# Nanobody mutations against an Immunity protein 63 domain-containing protein

Target, an Immunity protein 63 domain-containing protein from Eubacteriales: MLDTRYYEGYEGEGEVKVWSEENGNEDGIVIWIGFFNTILEGCFSSEFQKNGIIECYFNQDGFYDEKWEMKYPHIVLEELKRFNEKLLDTRNEEIIKKSKEVVEQLVSFINMAVRNEKNIYVEYD

Starting nanobody, numbered sequentially along the chain: EVQLVESGGGLVRAGGSLRLSCAASLRSPGLSIKFMGWFRQDPGKEREFVAAIRWSSGVTSYPDSVKGRFTISKDNARNAVYLQMNNLKPEDTAVYYCAVVATDSSTGLGHTYWGQGTQVTVSS

In silico complex, binder last:
Amino acid sequence: MLDTRYYEGYEGEGEVKVWSEENGNEDGIVIWIGFFNTILEGCFSSEFQKNGIIECYFNQDGFYDEKWEMKYPHIVLEELKRFNEKLLDTRNEEIIKKSKEVVEQLVSFINMAVRNEKNIYVEYD
Amino acid sequence: EVQLVESGGGLVRAGGSLRLSCAASLRSPGLSIKFMGWFRQDPGKEREFVAAIRWSSGVTSYPDSVKGRFTISKDNARNAVYLQMNNLKPEDTAVYYCAVVATDSSTGLGHTYWGQGTQVTVSS
């Protein structure tokens, strides 16, 4: 089942899906591209994480060409845990609030998928 | 959309220095740069991250292989980044590519644009 709470109200704009397969169905989170970009800004730091989501985003043309398999979810978890709202360009309180919620939901989802030995994918739609 | 012009590559002896430059031309109104950076690649190998800077904050990032030797900086007025490469080693030999992540303010879509690359050769 896909959680669409973080895309509702942004239909027609870009979305990022972070998902795993569960019994032939997709489980995951659908994120408005604006929240996703905000998260990446907040996670960017002087401590580079090879094979993380930021490096992959640079190399994968923003995930536009095909889905990206998260081969190293623990690295991505460490990147997400570094989210710092003080690094953000935006001063919009609602965007900041929602981006923080998305970070929490992503961490929870990734941890659950890893515990259940599921492959995790990131895809732009 | 975005055109990238790279320069500054060349041949240098080990221990030497080079400075790479990359300027971005934003061809559409409403595009904004989010990240600029450098990657490098030897023939037959995977592209390797070298340096990046977040455009708004100026926060920089480097892998351990270049940290302390390479410095990325930016020029907001020119939409340009520079890579100062010091204490160069033969293993730094590669084609260096500039990359820009820019977003369209009307759609929120981001896209990575790549330069054509500039050769850096470090001789022992």

All structures and binding outcomes here were computed, and none was measured in an assay.

## CDR1, CDR2 and the end of CDR3

The predicted effect of F35M/T112E on the starting nanobody was much weaker binding. Binder F35 had rested against target F44 and F58, and the backbone of binder T112 had hydrogen-bonded to target D61. The mutant could not be placed reliably, so its contacts were unknown. Losing an aromatic ring or bringing a negative charge near that aspartate could each have hurt. The starting sequence remained the working design.

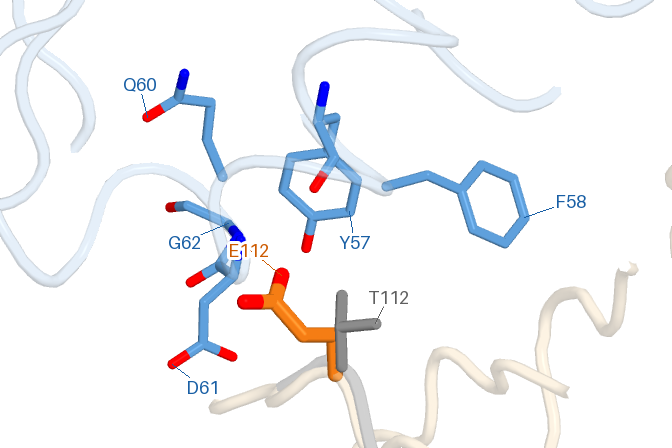
T112E laid onto the earlier pose near target F58, Q60 and D61, with the old side chain gray, the new one orange and target residues blue. These views use one predicted model apiece and draw its polar contacts as dashes; the text follows the consensus of the predictions, so the two can differ.

With S56G/G110S, predicted binding stayed about the same. Binder position 56 gave up its hydrogen bond to target D89, and binder K34 lost its salt bridge to the same residue. Binder S110 kept the backbone hydrogen bond to target Y64 and added contact with target Y57. The gain may have offset the losses, or none mattered much. Neither mutation was kept.

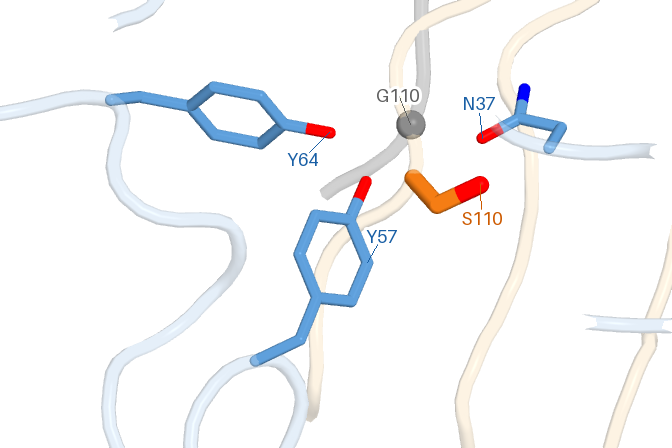
G110S beside target N37, Y57 and Y64.

The affinity prediction for F35G/T60L was a steep decline from the working design. Glycine removed the binder ring that had met target F44 and F58, whereas binder T60 had only grazed target F44, S45 and S46. The missing ring seemed the likelier cause, but there was no dependable model of the complex, and the mutations were not separated. Both were dropped.

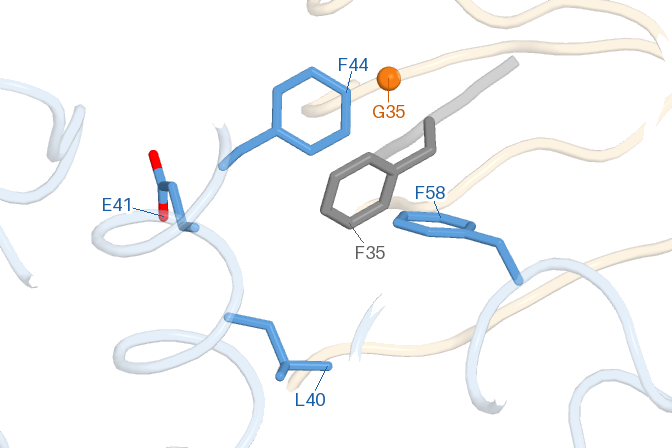
F35G among target L40, E41, F44 and F58.

When the binder carried G110A/T112Q, its affinity was predicted to fall. Binder G110 and T112 had bonded through their backbones to target Y64 and D61, respectively. Larger side chains might have disturbed this stretch of CDR3, although the earlier serine suggested that position 110 did not strictly need glycine. The mutant's placement was too uncertain to say more, and the working design stood.

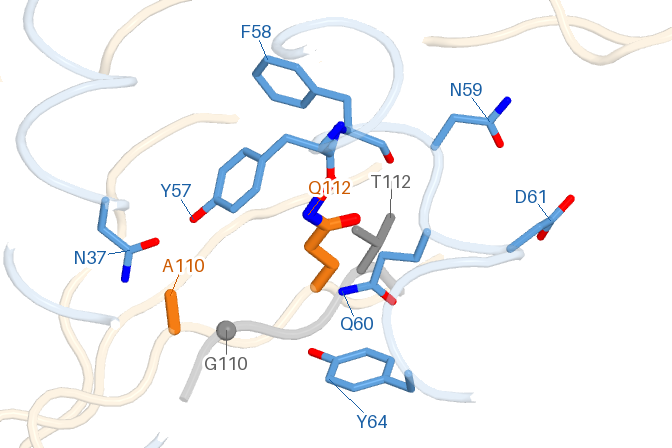
G110A and T112Q near target Y57, F58, D61 and Y64.

## The target's aromatic patch and the CDR3 contact at target Y124

The computed effect of R54N/V101I was much stronger binding, and this mutant became the working design. Binder R54 had formed salt bridges with target E41 and D89 and a hydrogen bond to the backbone of target L87. The shorter asparagine bonded to the backbone of target E41 and stayed against target F44. Nearby, binder S56 moved its hydrogen bond from target D89 to E41, and binder K34 lost its salt bridge to that glutamate.

In CDR3, binder I101 reached target Y57 as well as F58, which valine had already touched. An extra methyl group may have covered this aromatic surface better, though either mutation could have driven the gain. The prediction improved even as salt bridges disappeared.

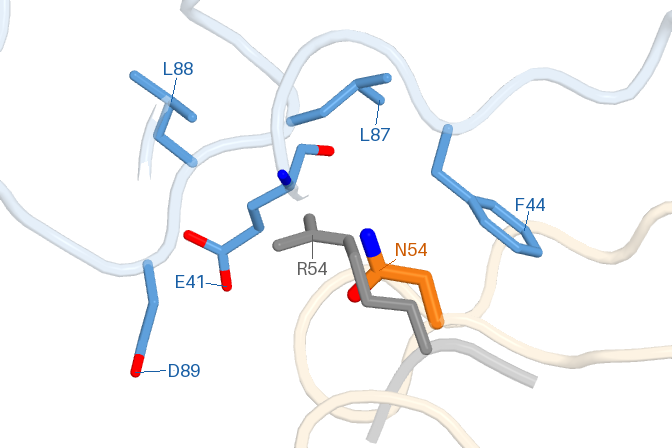
R54N beside target E41, F44, L87 and D89.

With I101G/T107S/L109F, predicted binding deteriorated sharply, and the mutant was set aside. Binder I101 had covered target Y57 and F58, binder L109 had lain against target Y64 and Y124, and binder T107 had merely brushed target I33. No trustworthy arrangement emerged for the mutant. Glycine probably left a gap over the aromatic patch, and phenylalanine may have fitted poorly where leucine had been.

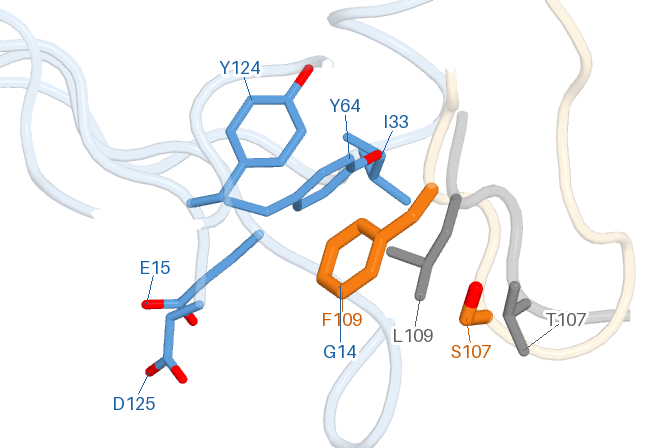
T107S and L109F near target G14, I33, Y64 and Y124.

The affinity prediction for I101V/L109I was a decline, so the working design was retained. Binder position 101 still met target Y57 and F58, and binder position 109 still met target Y64 and Y124. These unchanged partners did not explain the result. A smaller side chain at 101 or different branching at 109 may have loosened the fit.

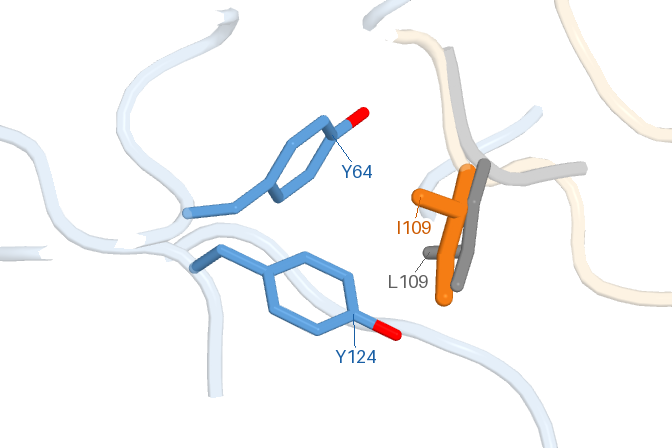
L109I against target Y64 and Y124.

When the binder carried F35Y/N54M/L109I, its affinity was predicted to rise, and all three mutations entered the working design. Binder Y35 kept a ring against target F44 and F58 but no longer touched target L40 and E41. Binder M54 traded asparagine's hydrogen bond for packing along target E41, F44 and L87, a plausible use of its flexible, nonpolar chain. Binder I109 kept target Y124 but lost Y64, while binder K34 regained its salt bridge to target E41. Since L109I had also appeared in the preceding decline, positions 35 and 54 seemed likelier sources of the gain.

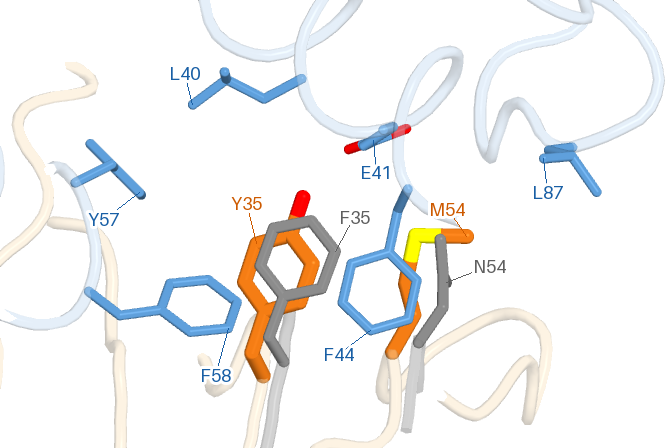
F35Y and N54M among target E41, F44, F58 and L87.

## Around target F44 and L87

The expected effect of Y35F/V59I/T103I was weaker binding. Binder F35 still met target F44 and F58, binder I59 added contact with target L87, and binder I103 settled against target N37. Elsewhere, binder F49 and A52 lost target F58, and binder F39 lost target N59. The added nonpolar contacts may have come at the cost of a poorer overall fit. The mutant was not carried forward.

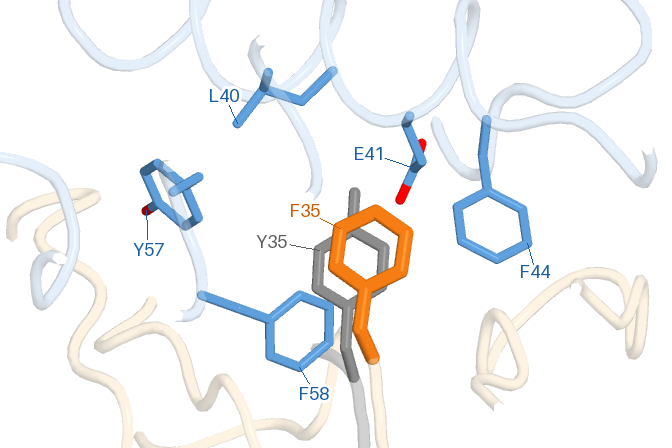
Y35F beside target F44, Y57 and F58.

With V59R/I109L, predicted binding improved, and the mutant became the working design. Binder V59 had simply leaned on target F44. Arginine lay along target F44 and L87 and hydrogen-bonded to the backbone of target E41 and F44, a role suited to its long stem and hydrogen-donating tip. The restored binder L109 touched target G14 and I33 as well as Y124. Binder Y35 also gained target Y57, binder S56 bonded to target D89 again, and binder Y62 paired backbones with target S46. Either mutation, or both, could have contributed.

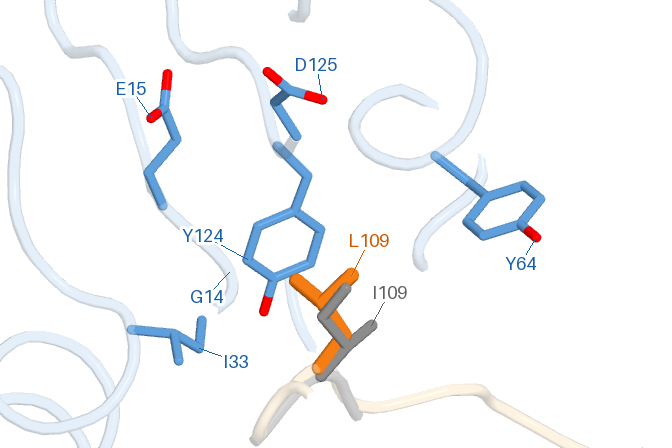
I109L near target G14, I33, Y64 and Y124.

The affinity prediction for K34L/Y35F/R59I was a large decline, and none of these mutations was kept. Binder L34 touched target E41 but could not replace lysine's salt bridge. Binder F35 lost target Y57 while gaining L40. Binder I59 stayed against target F44 and L87, without arginine's hydrogen bonds. Each mutation removed a polar group, suggesting that nonpolar contact alone served this region poorly.

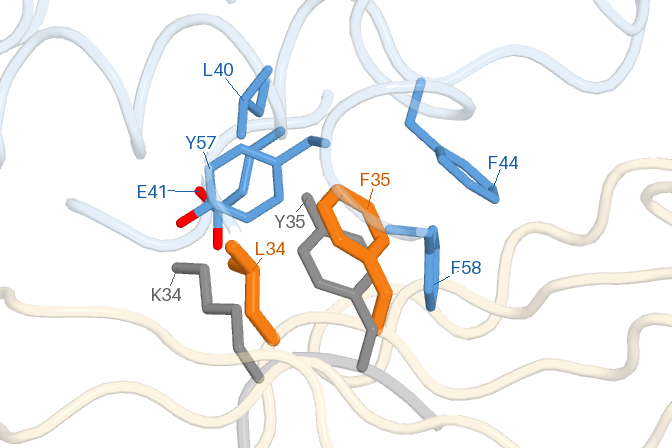
K34L and Y35F among target L40, E41, F44, Y57 and F58.

## CDR2 and the target loops

When the binder carried A52P/S56R/S61I, its affinity was predicted to fall steeply. Binder P52 kept alanine's contacts with target F44 and F58. Binder R56 touched target D89, but serine's hydrogen bond was gone and no salt bridge replaced it. Binder I61 spread over target F44, S46, E47 and F48 while giving up the hydrogen bond to the backbone of target S45. Binder Y62 also lost its backbone pairing with target S46 and F48, so added bulk may have pushed the two chains apart. The working design stayed as it was.

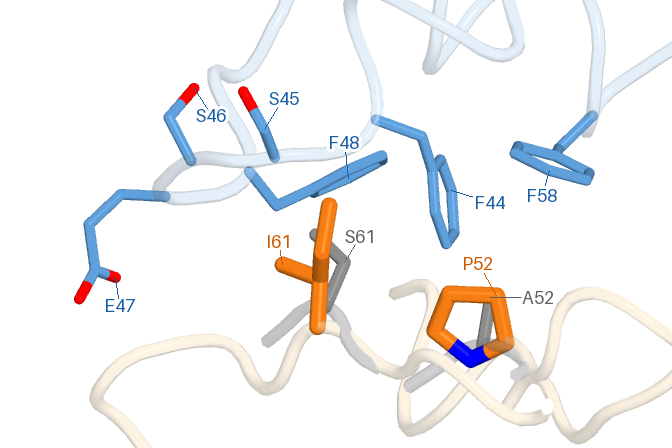
A52P and S61I along target F44, S45, S46, E47, F48 and F58.

The modelled effect of Y35V/S56H was much weaker binding, and the pair was discarded. Binder Y35 had spanned target F44, Y57 and F58, and binder S56 had hydrogen-bonded to target D89. The structure of the new complex remained uncertain. Valine was probably too short to span those rings, consistent with the other nonaromatic replacements at 35, though histidine may also have crowded its site.

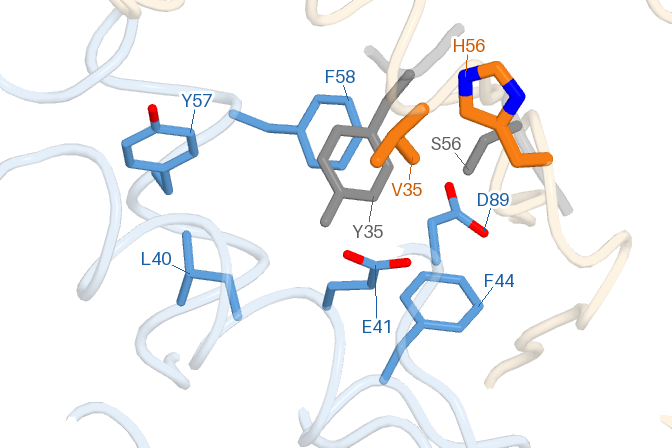
Y35V and S56H near target F44, Y57, F58 and D89.

## The surface around target F44 and F58

With Y35F/R59I, predicted binding deteriorated greatly, leaving the working design in place. Binder position 35 again lost target Y57, and binder position 59 lost its hydrogen bonds to the backbone of target E41 and F44. Binder Y62 came unpaired from target S46 and F48, and binder F49 left target F58. K34L was therefore not needed for a large decline, although this did not show it to be harmless.

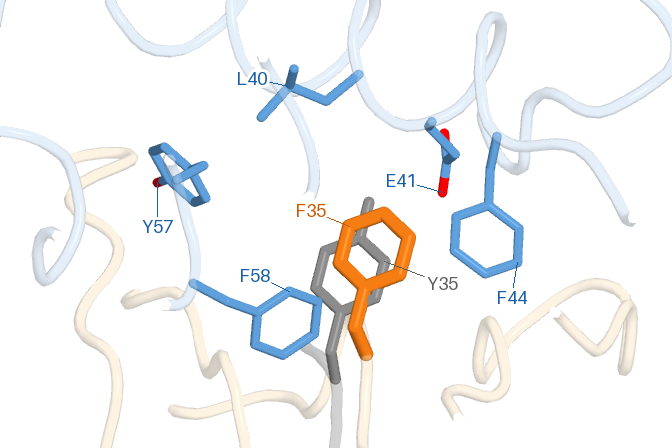
Y35F facing target F44, Y57 and F58.

The affinity prediction for M54N/R59I was a sharp decline, and the mutant was dropped. Binder N54 touched target F44 but not E41, while binder I59 again offered packing without hydrogen bonds. Binder Y35 lost target Y57, and the backbone pairing of binder Y62 broke again. Asparagine at 54 had belonged to an earlier improvement, so suspicion fell more on the recurring R59I, though it was never tested alone.

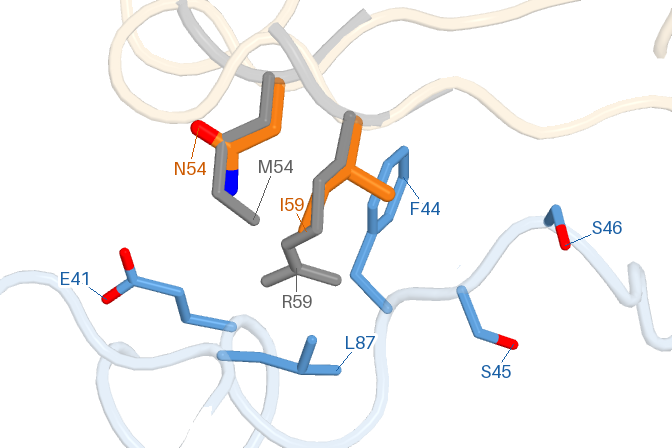
M54N and R59I beside target E41, F44, S45 and L87.

When the binder carried A52I/T60Q/T112L, its affinity was predicted to fall a long way. Binder I52 added contact with target F48, and binder Q60 remained at the fringe, as threonine had. Binder L112 lost threonine's hydrogen bond to the backbone of target F58 and only skimmed the surrounding surface. Backbone bonds from binder Y62 to target F48 and from binder T107 to target G14 also vanished. The larger side chains may have unseated the binder, and none was adopted.

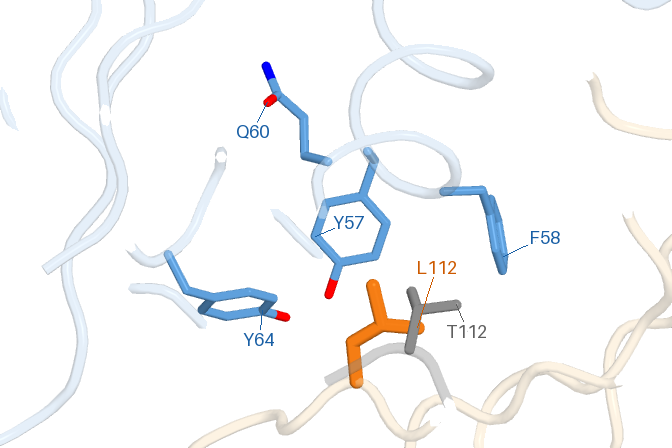
T112L near target Y57, F58, Q60 and Y64.

The predicted effect of Y35F/T103I was weaker binding, so the working design was unchanged. Binder I103 made only glancing contact with target N37 and Y57. Binder F35 lost target Y57 and binder F49 lost target F58, which new hydrogen bonds from CDR3 to target Y64 and Y124 apparently did not offset. This fitted a preference for tyrosine at 35, although no hydrogen bond from its hydroxyl was seen and T103I could have shared the cost.

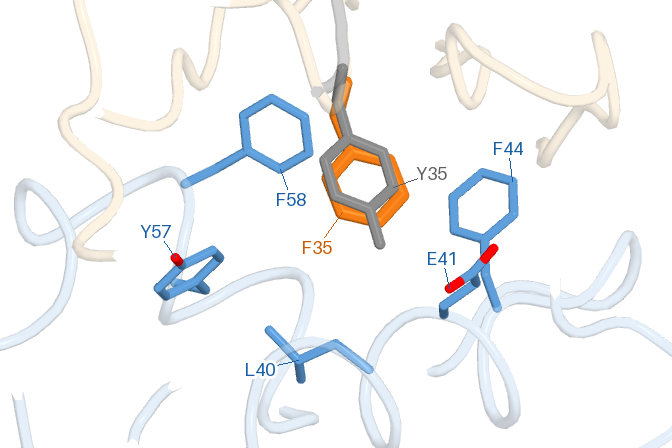
Y35F among target L40, E41, F44, Y57 and F58.

## The whole interface

The best design was the one reached with V59R/I109L, and it was predicted to bind far more strongly than the starting nanobody. Its net mutations were F35Y/R54M/V59R/V101I.

Final sequence: EVQLVESGGGLVRAGGSLRLSCAASLRSPGLSIKYMGWFRQDPGKEREFVAAIMWSSGRTSYPDSVKGRFTISKDNARNAVYLQMNNLKPEDTAVYYCAVIATDSSTGLGHTYWGQGTQVTVSS

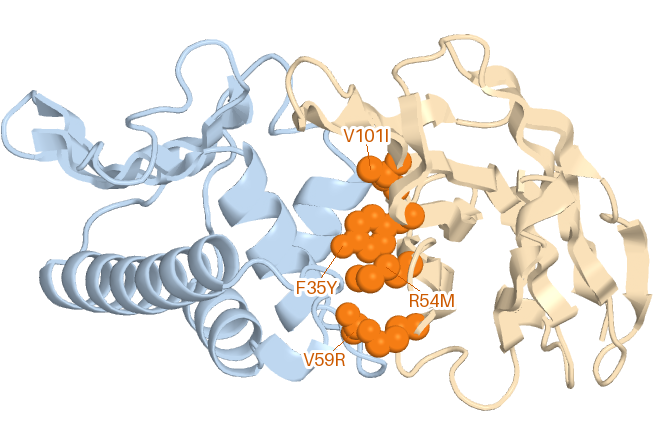
The final complex, with the target pale blue, the binder pale orange and the side chains that differ from the start as orange spheres.

The predictions favored a binder that covered target F44, Y57 and F58 with well-fitted aromatic and aliphatic side chains. On the binder, that meant a ring at 35, preferably tyrosine, with methionine at 54 and isoleucine at 101, supported by F39, F49 and a small A52. Leucine at binder 109 suited the separate surface around target I33 and Y124.

Around that core, they favored polar anchors: binder R59 bonding to the backbone of target E41 and F44, binder K34 pairing with target E41, and binder S61 and T112 bonding to the backbone of target S45 and F58, respectively. The bond from binder S56 to target D89 appeared more dispensable.

Because mutations always came in groups, these preferences remained inferences. The predictions argued against nonaromatic residues at binder 35, glycine at 101, isoleucine in place of R59, and added bulk at 52, 61 or 112, especially where extra nonpolar contact came at the expense of hydrogen bonds to the target's backbone.